# Antibody Fv substitutions against a Saponaria officinalis protein

The target was an endonuclease/exonuclease/phosphatase domain-containing protein from Saponaria officinalis, possibly a single domain of it.

Target sequence (residues unprefixed below): MKVGVWNVRGMNGGIKQHEVVSFFQQNKLDIMGINESRIRRGNFCAVSRRRFSGFQIIHNYSDHPNGRLWAIWRRGDIQVQLLNSGSQWLHLQVVEDACSFLITFVYGLNDCNTPI

Starting Fv (heavy chain H: and light chain L:, each numbered sequentially): VH: QVQLVQSGAEVKKPGASVKVSCKASGYTFTVNPIHWVRQAPGQGLEWMGTINDLLGTTNYAQKFQGRVSMTRDTSTSTVYMELSSLRYEDTAVYYCAREEQEGYDDPDDDETFYDFYWGQGTLVTVSS VL: QSVLTQPASVSGSPGQSITISCTGTSSNIGFSDYISWYQQHPGKAPKLMIYEVSKRPSGVSSRFSGSKSGNTASLTISGLQAEDEADYYCFSDTSSYTSVFGGGTKLTVL

Structure prediction before any mutation:
């Protein structure tokens, strides 16, 4: 399993969105954490459905309106469930090939039990 | 500046297929989708579907499921729309349109800037 | 038959304000703020006038404004001018990953 994290410091522009998707593809990532997206809840549907089509996204908008944390993966490649979230974390269960992993994406530091 | 140039008008018989091209210039690459929209003579606009240029993912209007295919060639910055099993009611002008979205990443500003660049249209006539 | 309902026509005199409605459901107009308005003159490609309910692209007159309440979006044109005579279409994202146009409204300037 390949896990990436990028502190994008804003992703409202199409160029940054393209760079994030390209980074995911070029590094053959299975799942990626995105810190500081700055995409407000009201814009999430437009960006996710149009710019990240083919991806599934878990986020913490219920904990922070500016969406500090996204976790993205390709639809159908892995199964991901949100176990817990806060203003500065997403705690996920990931299932791949009968194996189960726990991943916590943390804002400001990548301090989790991720098998990287 | 983005310009979308479509292939020329076509005349087809019922039951044939048509493939319309849409080439972007002034456009290096994007995750912004390309829309296909048609307009029959004297009728309104009808959304057919989208293709994401980078991802190649597609979404089609239910009416066209099974008859429409949208593809891209990233090396030539060209997208294609193919409509099969043509009928007389498929006579229309077919437009490609590129959705452009930009935003500011200021913490106090979540505004997005947005535009829709249209191709010149391609007349497809279905007649016997 | 359009999923988004617009009046077939509206008319107004120069200098008047007019409003064009676009009524849908919770699965389209009520689903998100991804709602746009397009102007089309005869024989021309459509032109974007309003996006995200109420925002104007660069170069569009401030006479054009948009709003939304529940499942109804509205386009308002103030200070009506002869060049505003055109067809107007609303456009919305849907909860099914698709998009849809309204049936269109012919605006006549008397």
């Amino acid at each position: 399993m390949k896990v990436g994290v990028w502190n994008v410091r804003g992703m409202n522009g199409g160029i940054k969105q393209h760079e994030v998707v390209s980074f995911f593809q070029q590094n053959k990532l299975d799942i990626m954490g995105i810190n500081e997206s700055r995409i407000r809840r009201g814009n999430f549907c437009a960006v996710s459905r149009r710019r990240f089509s083919g991806f599934q996204i878990i986020h913490n908008y219920s904990d922070h309106p500016n969406g500090r944390l996204w976790a993205i993966w390709r639809r159908g490649d892995i199964q991901v469930q949100l176990l817990n979230s806060g203003s500065q974390w997403l705690h996920l269960q990931v299932v791949e090939d009968a194996c189960s992993f726990l991943i916590t994406f943390v804002y400001g530091l990548n301090d989790c039990n991720t098998p990287i | 500046q983005v310009q979308l140039v479509q292939s020329g008008a076509e005349v087809k018989k019922p039951g044939a297929s048509v493939k319309v091209s849409c080439k972007a210039s002034g456009y290096t690459f994007t995750v912004n989708p390309i829309h296909w929209v048609r307009q029959a003579p004297g009728q309104g606009l009808e959304w057919m579907g989208t293709i994401n240029d980078l991802l190649g993912t597609t979404n089609y209007a239910q009416k066209f499921q099974g008859r429409v295919s949208m593809t891209r060639d990233t090396s030539t910055s060209t997208v294609y729309m193919e409509l099969s099993s043509l009928r007389y009611e498929d006579t229309a002008v077919y437009y490609c349109a590129r959705e452009e979205q930009e935003g500011y990443d200021d913490p106090d500003d979540d505004e997005t800037f947005y535009d829709f660049y249209w191709g010149q249209g391609t007349l497809v006539t279905v007649s016997s | 038959q359009s999923v988004l309902t617009q009046p077939a026509s509206v008319s107004g005199s120069p200098g008047q304000s007019i409003t064009i409605s676009c009524t849908g459901t919770s699965s389209n107009i009520g689903f998100s703020d991804y709602i746009s308005w397009y102007q089309q003159h005869p024989g021309k490609a459509p032109k974007l006038m309003i996006y995200e309910v109420s925002k104007r692209p660069s170069g569009v007159s401030s006479r054009f404004s948009g709003s939304k309440s529940g499942n109804t979006a509205s386009l308002t044109i103030s200070g009506l001018q002869a060049e505003d005579e055109a067809d107007y279409y609303c456009f919305s994202d849907t909860s099914s990953y698709t998009s849809v146009f309204g049936g269109g409204t012919k605006l006549t300037v008397l």

All structures and effects described here were computed from predictions of the binding interface, and none was measured.

## The heavy-chain loops and the H18/V21 helix

Mutant 1 carried H:L54->F + H:L55->P + H:P107->D. In CDR-H2, H:L54 had rested against H18 and V21, and H:L55 against V21, F52, S53 and F55, while H:P107 in CDR-H3 only grazed R38 and R40. The mutant came out ahead in the prediction and became the template. None of the new side chains held a steady contact, but the pose shifted. H:T50 gained a hydrogen bond to R49, H:D53 bonded to H18 and H:N52 packed against R50, while H:V31 left Q17, V21 and R51. The benefit may have come from this repositioning and could not be assigned to one substitution.

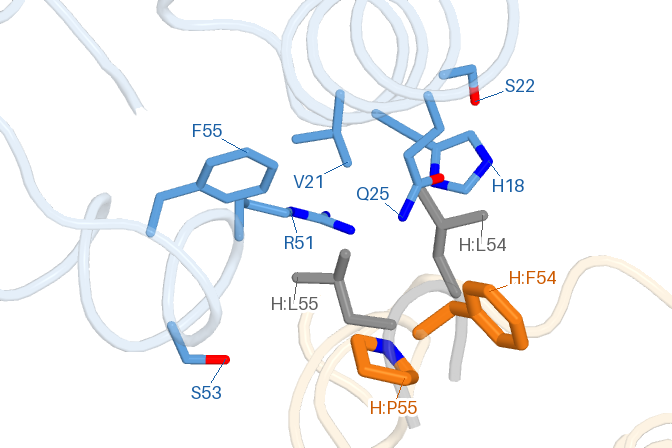
H:L54->F + H:L55->P near H18, V21, S53 and F55, with old side chains in gray, new ones in orange and target residues in blue. Here and below, any dashes link polar atoms that lie close in one sampled model; the text goes by what most predictions agree on, which may be fewer bonds.

Mutant 2 combined H:V31->T + H:Q101->E + L:D33->N. H:V31 in CDR-H1 had touched H18, H:Q101 in CDR-H3 had hydrogen-bonded to the backbones of N12 and G14, and L:D33 in CDR-L1 had lain against G42, bonded backbone to backbone. The predicted effect was strongly negative. No reliable pose emerged, so the cause remained unclear, although each exchange altered polarity or charge while roughly preserving shape.

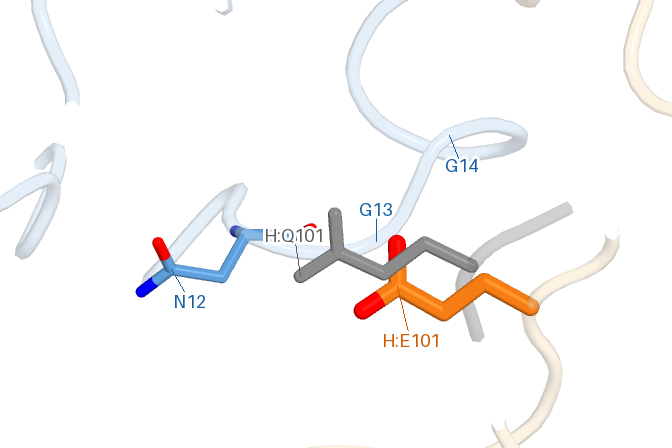
H:Q101->E beside N12, G13 and G14, overlaid on the template's pose.

## The C45–R50 helix and the surrounding loops

Mutant 3 was L:Y34->P, at a CDR-L1 tyrosine that had packed against N43, A46 and R50. It fell far behind in the prediction and could not be placed on the target with confidence. This pose may have depended on the broad aromatic ring, or on a loop shape that proline disturbed.

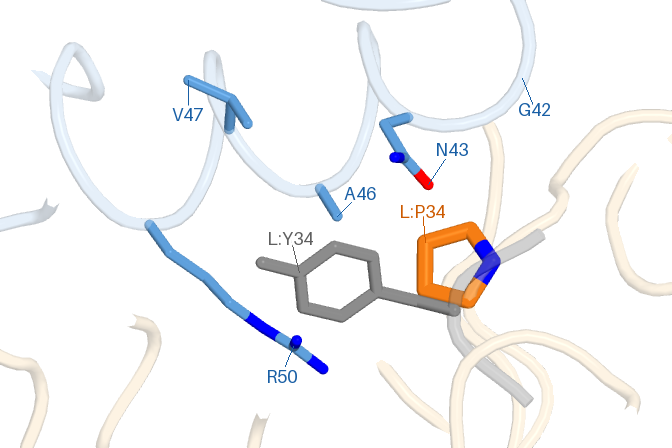
L:Y34->P near N43, A46 and R50.

Mutant 4, H:F113->Y, added a hydroxyl to a CDR-H3 residue with no stable target contact. The modelled interaction was essentially unchanged, and the template was retained. The tyrosine also stayed clear of the target, which probably explained the indifference.

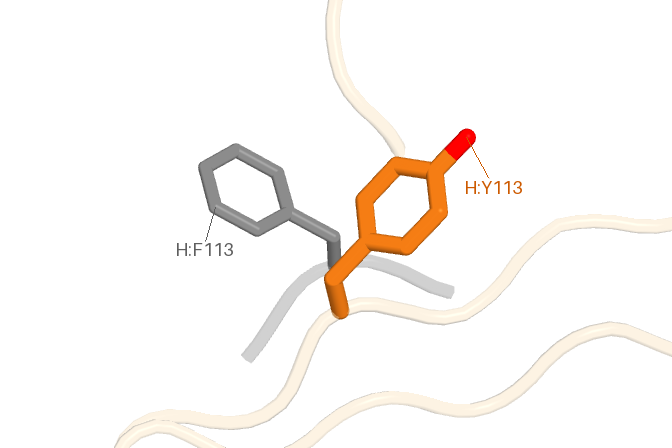
H:F113->Y, with no target residue close enough to be drawn.

Mutant 5 carried H:T50->G + H:D109->F + L:F31->Y. H:T50 in CDR-H2 had hydrogen-bonded to R49, H:D109 in CDR-H3 had brushed R40, and L:F31 in CDR-L1 had packed against C45. The predicted effect was neutral, and the substitutions were not kept. L:Y31 preserved the C45 contact, whereas H:G50 and H:F109 had no steady partner. H:N59 lost its bond to R49 and H:T57 left S53, but H:D105 gained a bond to N12. These changes may have offset one another, or the lost contacts may have contributed little.

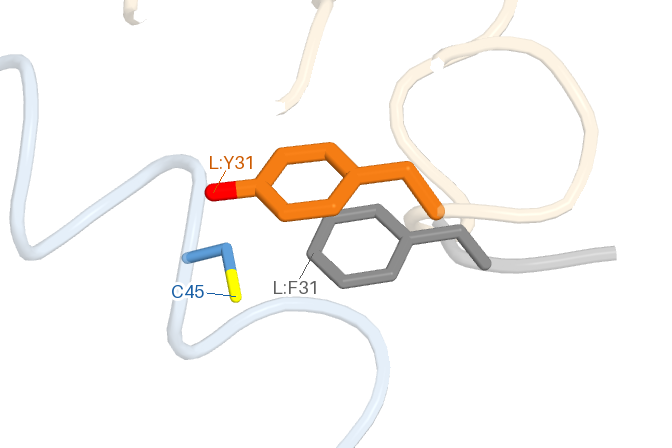
L:F31->Y beside C45.

## Contacts with R49, R50 and R51

Mutant 6, H:D53->E, lengthened a CDR-H2 side chain by one methylene. The aspartate had formed a salt bridge and packed with R51, hydrogen-bonded to H18, and paired its backbone with that of R50. The modelled interaction became much weaker. Glutamate kept the salt bridge and the H18 bond, but the backbone pairing disappeared. The longer side chain probably held the loop away from the helix, suggesting that reach mattered as well as charge.

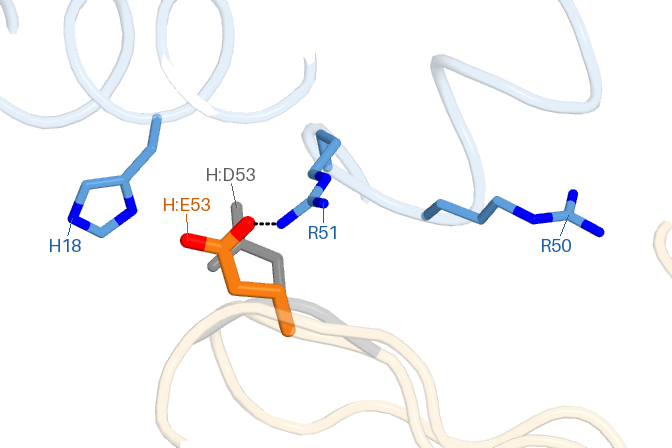
H:D53->E among H18, R50 and R51.

Mutant 7 was L:Y97->G in CDR-L3, where the tyrosine had packed against R49 and bonded to it through the backbone. The predicted effect was large and negative. Glycine retained the backbone bond but lost the packing, and H:T50, H:N59 and L:T98 all lost their bonds to R49, although H:D105 gained one to N12. The ring probably held the flexible arginine where its other partners could reach it.

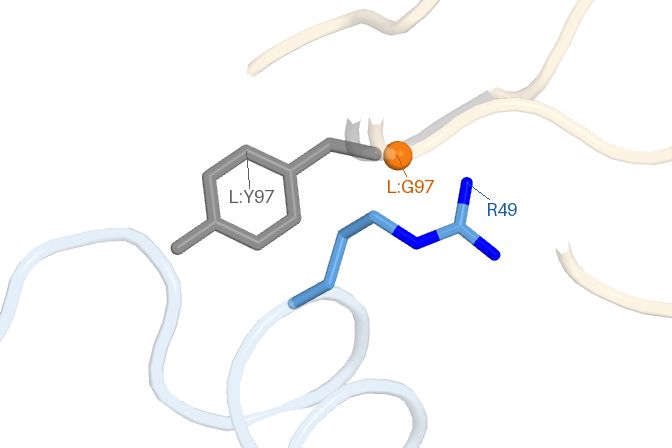
L:Y97->G next to R49.

Mutant 8 combined H:F29->Y + H:N59->S + L:D33->G. H:F29 in CDR-H1 had contacted H18, H:N59 in CDR-H2 had hydrogen-bonded to R49, and L:D33 had packed and bonded with G42. This mutant came out well behind in the prediction. H:Y29 moved to I15, the shorter H:S59 scarcely reached R49, and L:G33 kept only the backbone bond. L:Y34 also left R50, and L:E52 lost a bond to N43. A looser light-chain fit was a plausible cause, since mutant 5 had lost the H:N59 bond without a net penalty.

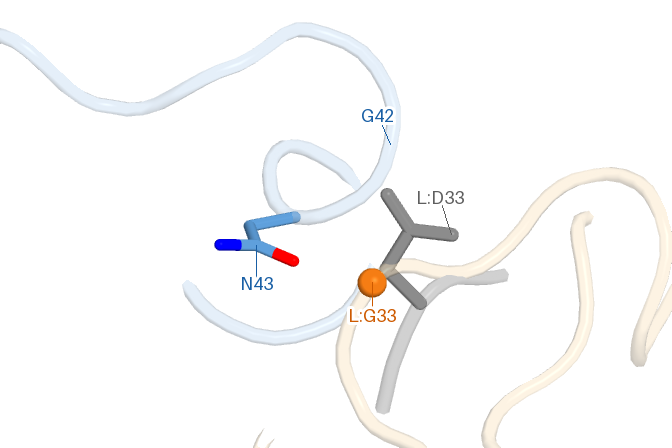
L:D33->G beside G42 and N43.

Mutant 9, L:D93->N, removed the charge from a CDR-L3 aspartate that had formed salt bridges with R49 and R50. The modelled interaction weakened sharply, and no dependable pose was found. Because asparagine is nearly the same size, the result pointed to a need for negative charge beside these arginines.

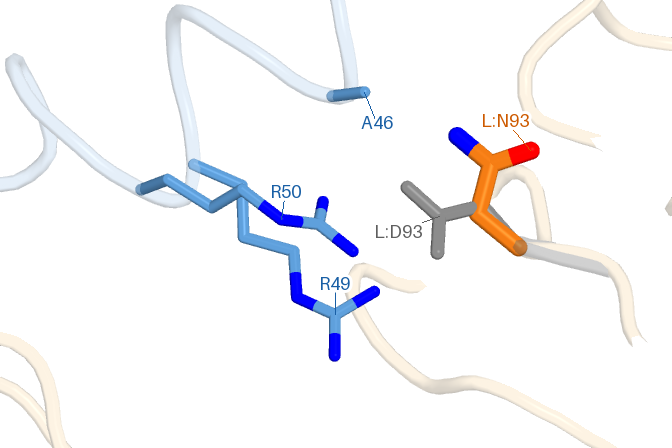
L:D93->N near A46, R49 and R50, overlaid on the template's pose.

Mutant 10 carried H:P33->F + H:D107->P + L:N28->D. H:P33 in CDR-H1 had packed against R50, while H:D107 and the CDR-L1 residue L:N28 had no lasting contacts. The predicted effect was negative. H:F33 touched R49 and R50, the restored H:P107 grazed R38, and L:D28 remained unengaged. H:V31 reached R51 and H:N52 bonded to S53, but H:N52 lost its R50 packing and H:D53 its bonds to H18 and R50. The bulky ring may have displaced CDR-H2, though its role was not isolated.

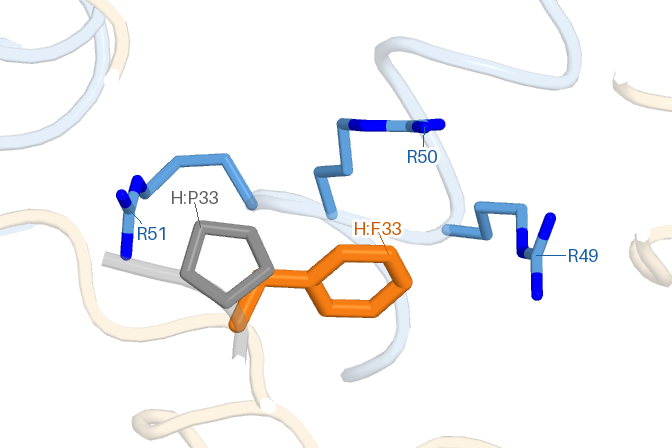
H:P33->F near R49, R50 and R51.

Mutant 11 was H:D106->N + L:D93->G + L:Y97->L. H:D106 in CDR-H3 had no steady partner, whereas L:D93 had paired with R49 and R50 and L:Y97 had lain against R49. The mutant ended far behind in the prediction, without a trustworthy pose. As mutant 9 suggested, losing the L:D93 carboxylate could have been sufficient, so the other substitutions could not be judged.

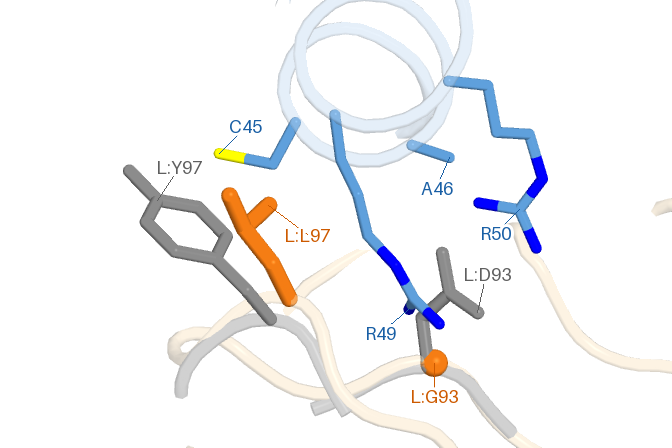
L:D93->G + L:Y97->L near C45, A46, R49 and R50, overlaid on the template's pose.

## The N12 loop and the CDR-H1 and CDR-L1 contacts

Mutant 12 combined H:P33->I + H:D105->L + H:D109->R. H:P33 had packed against R50, and the two CDR-H3 aspartates had made only glancing contacts, H:D105 with R9, G10 and R38 and H:D109 with R40. The modelled interaction got weaker. The pose shifted, with H:I33 hardly meeting R50, H:L105 resting on N12 and H:R109 finding no partner. H:N52 traded its R50 packing for a bond to that residue's backbone, and the H:T50–R49 and H:D53–H18 bonds were lost. Making the loop less acidic beside R38 and R40 may have contributed, as may the poorer packing at H:33.

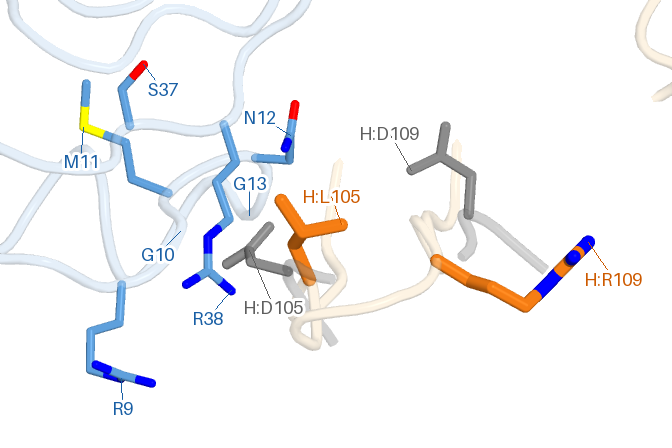
H:D105->L + H:D109->R near R9, G10, N12 and R38.

Mutant 13 carried H:V31->N + L:D33->Q + L:Y97->H, at residues that had contacted H18, G42 and R49, respectively. The predicted effect was severely negative, and the pose was too uncertain to interpret. Like mutant 2, it made H:31 polar and neutralized L:33, and it also shrank the ring beside R49. Any of these could have been responsible.

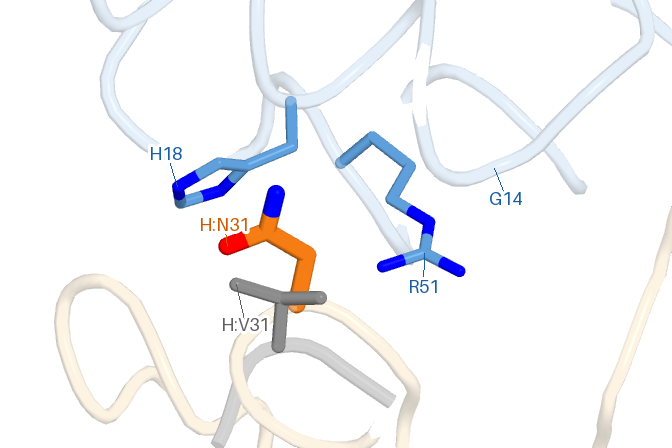
H:V31->N near G14, H18 and R51, overlaid on the template's pose.

Mutant 14 was H:D115->K + L:F31->A + L:Y34->P. H:D115 in CDR-H3 had made no steady contact, L:F31 had packed against C45, and L:Y34 against N43, A46 and R50. The predicted effect was positive, and this mutant became the template. The pose moved, setting L:P34 against C45 and A46, while L:A31 and H:K115 had no stable partners. H:V31 regained Q17, V21 and R51, and the H:T50–R49, H:N52–R50 and H:D53–H18 contacts were lost. Since L:Y34->P alone had been strongly unfavorable, its effect evidently depended on the accompanying changes. Removing the L:F31 ring may have let the proline approach C45.

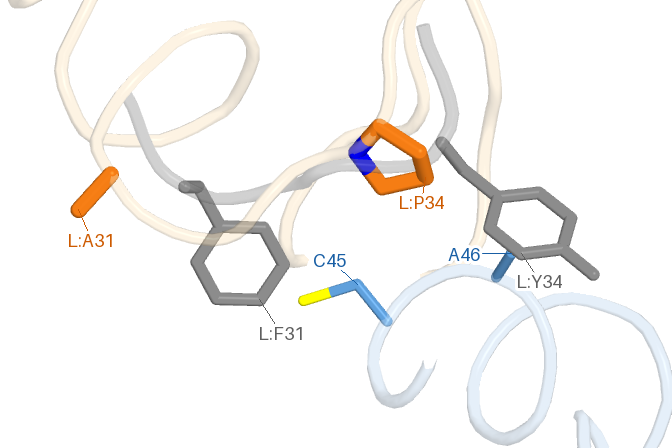
L:F31->A + L:Y34->P beside C45 and A46, with the previous binder overlaid on the new pose.

Mutant 15, H:P33->L, replaced a proline that packed against R51 in the new template. The modelled interaction got stronger, and the substitution was kept. H:L33 packed against R50, H:D53 gained a salt bridge to R51, H:F54 bonded to R51 through its backbone, and H:F29 reached I15. H:V31 left Q17 and V21, and H:N32 lost its R51 bond. Leucine probably fitted the aliphatic part of R50 while freeing R51 for CDR-H2. Phenylalanine and isoleucine had appeared only in combinations on the earlier template, so they offered no direct comparison.

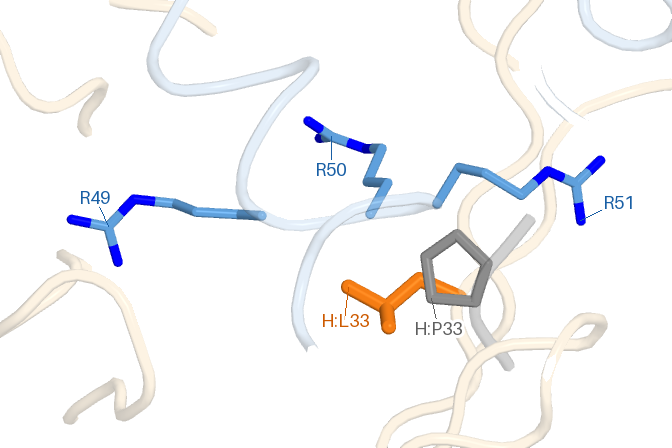
H:P33->L near R49, R50 and R51.

## The overall interface

Mutant 15 was the best design, with a confidently modelled interface, and came out far ahead of the starting Fv in the prediction. It carried H:P33->L + H:L54->F + H:L55->P + H:P107->D + H:D115->K + L:F31->A + L:Y34->P.

Final sequence: VH: QVQLVQSGAEVKKPGASVKVSCKASGYTFTVNLIHWVRQAPGQGLEWMGTINDFPGTTNYAQKFQGRVSMTRDTSTSTVYMELSSLRYEDTAVYYCAREEQEGYDDDDDDETFYKFYWGQGTLVTVSS VL: QSVLTQPASVSGSPGQSITISCTGTSSNIGASDPISWYQQHPGKAPKLMIYEVSKRPSGVSSRFSGSKSGNTASLTISGLQAEDEADYYCFSDTSSYTSVFGGGTKLTVL

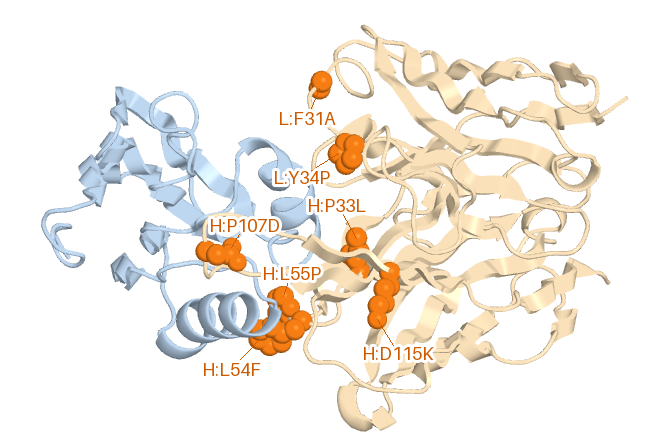
The whole final complex, with the target in pale blue, the binder in pale orange and side chains that differ from the start as orange spheres.

The predictions favored a binder that met the target's arginines with well-placed carboxylates and nonpolar packing. In the final model, L:D93 paired with R49, H:E99 with R50, H:D53 with R51 and H:D110 with R40. Leucine at H:33 packed against R50, and the L:Y97 ring, earlier beside R49, lay against R75. Of these positions, single substitutions supported a negative charge at L:93, the short aspartate at H:53, leucine over proline at H:33 and a substantial side chain at L:97.

The helix spanning I15 to S22 was covered by hydrophobic residues, with H:F29 on I15, H:F54 on H18, V21 and S22, and H:P55 on V21. Hydrogen bonds came from H:N52 to R50, R51 and S53, and from H:E102, H:G103 and H:D105 to the M11–G14 segment, although none of these residues was varied alone.

The predictions disfavored neutralizing L:D93, lengthening H:D53, stripping the side chain from L:Y97 and introducing proline at L:34 on its own. Polar replacements at H:31 and changes to L:D33 also warranted caution, though they were seen only in combinations.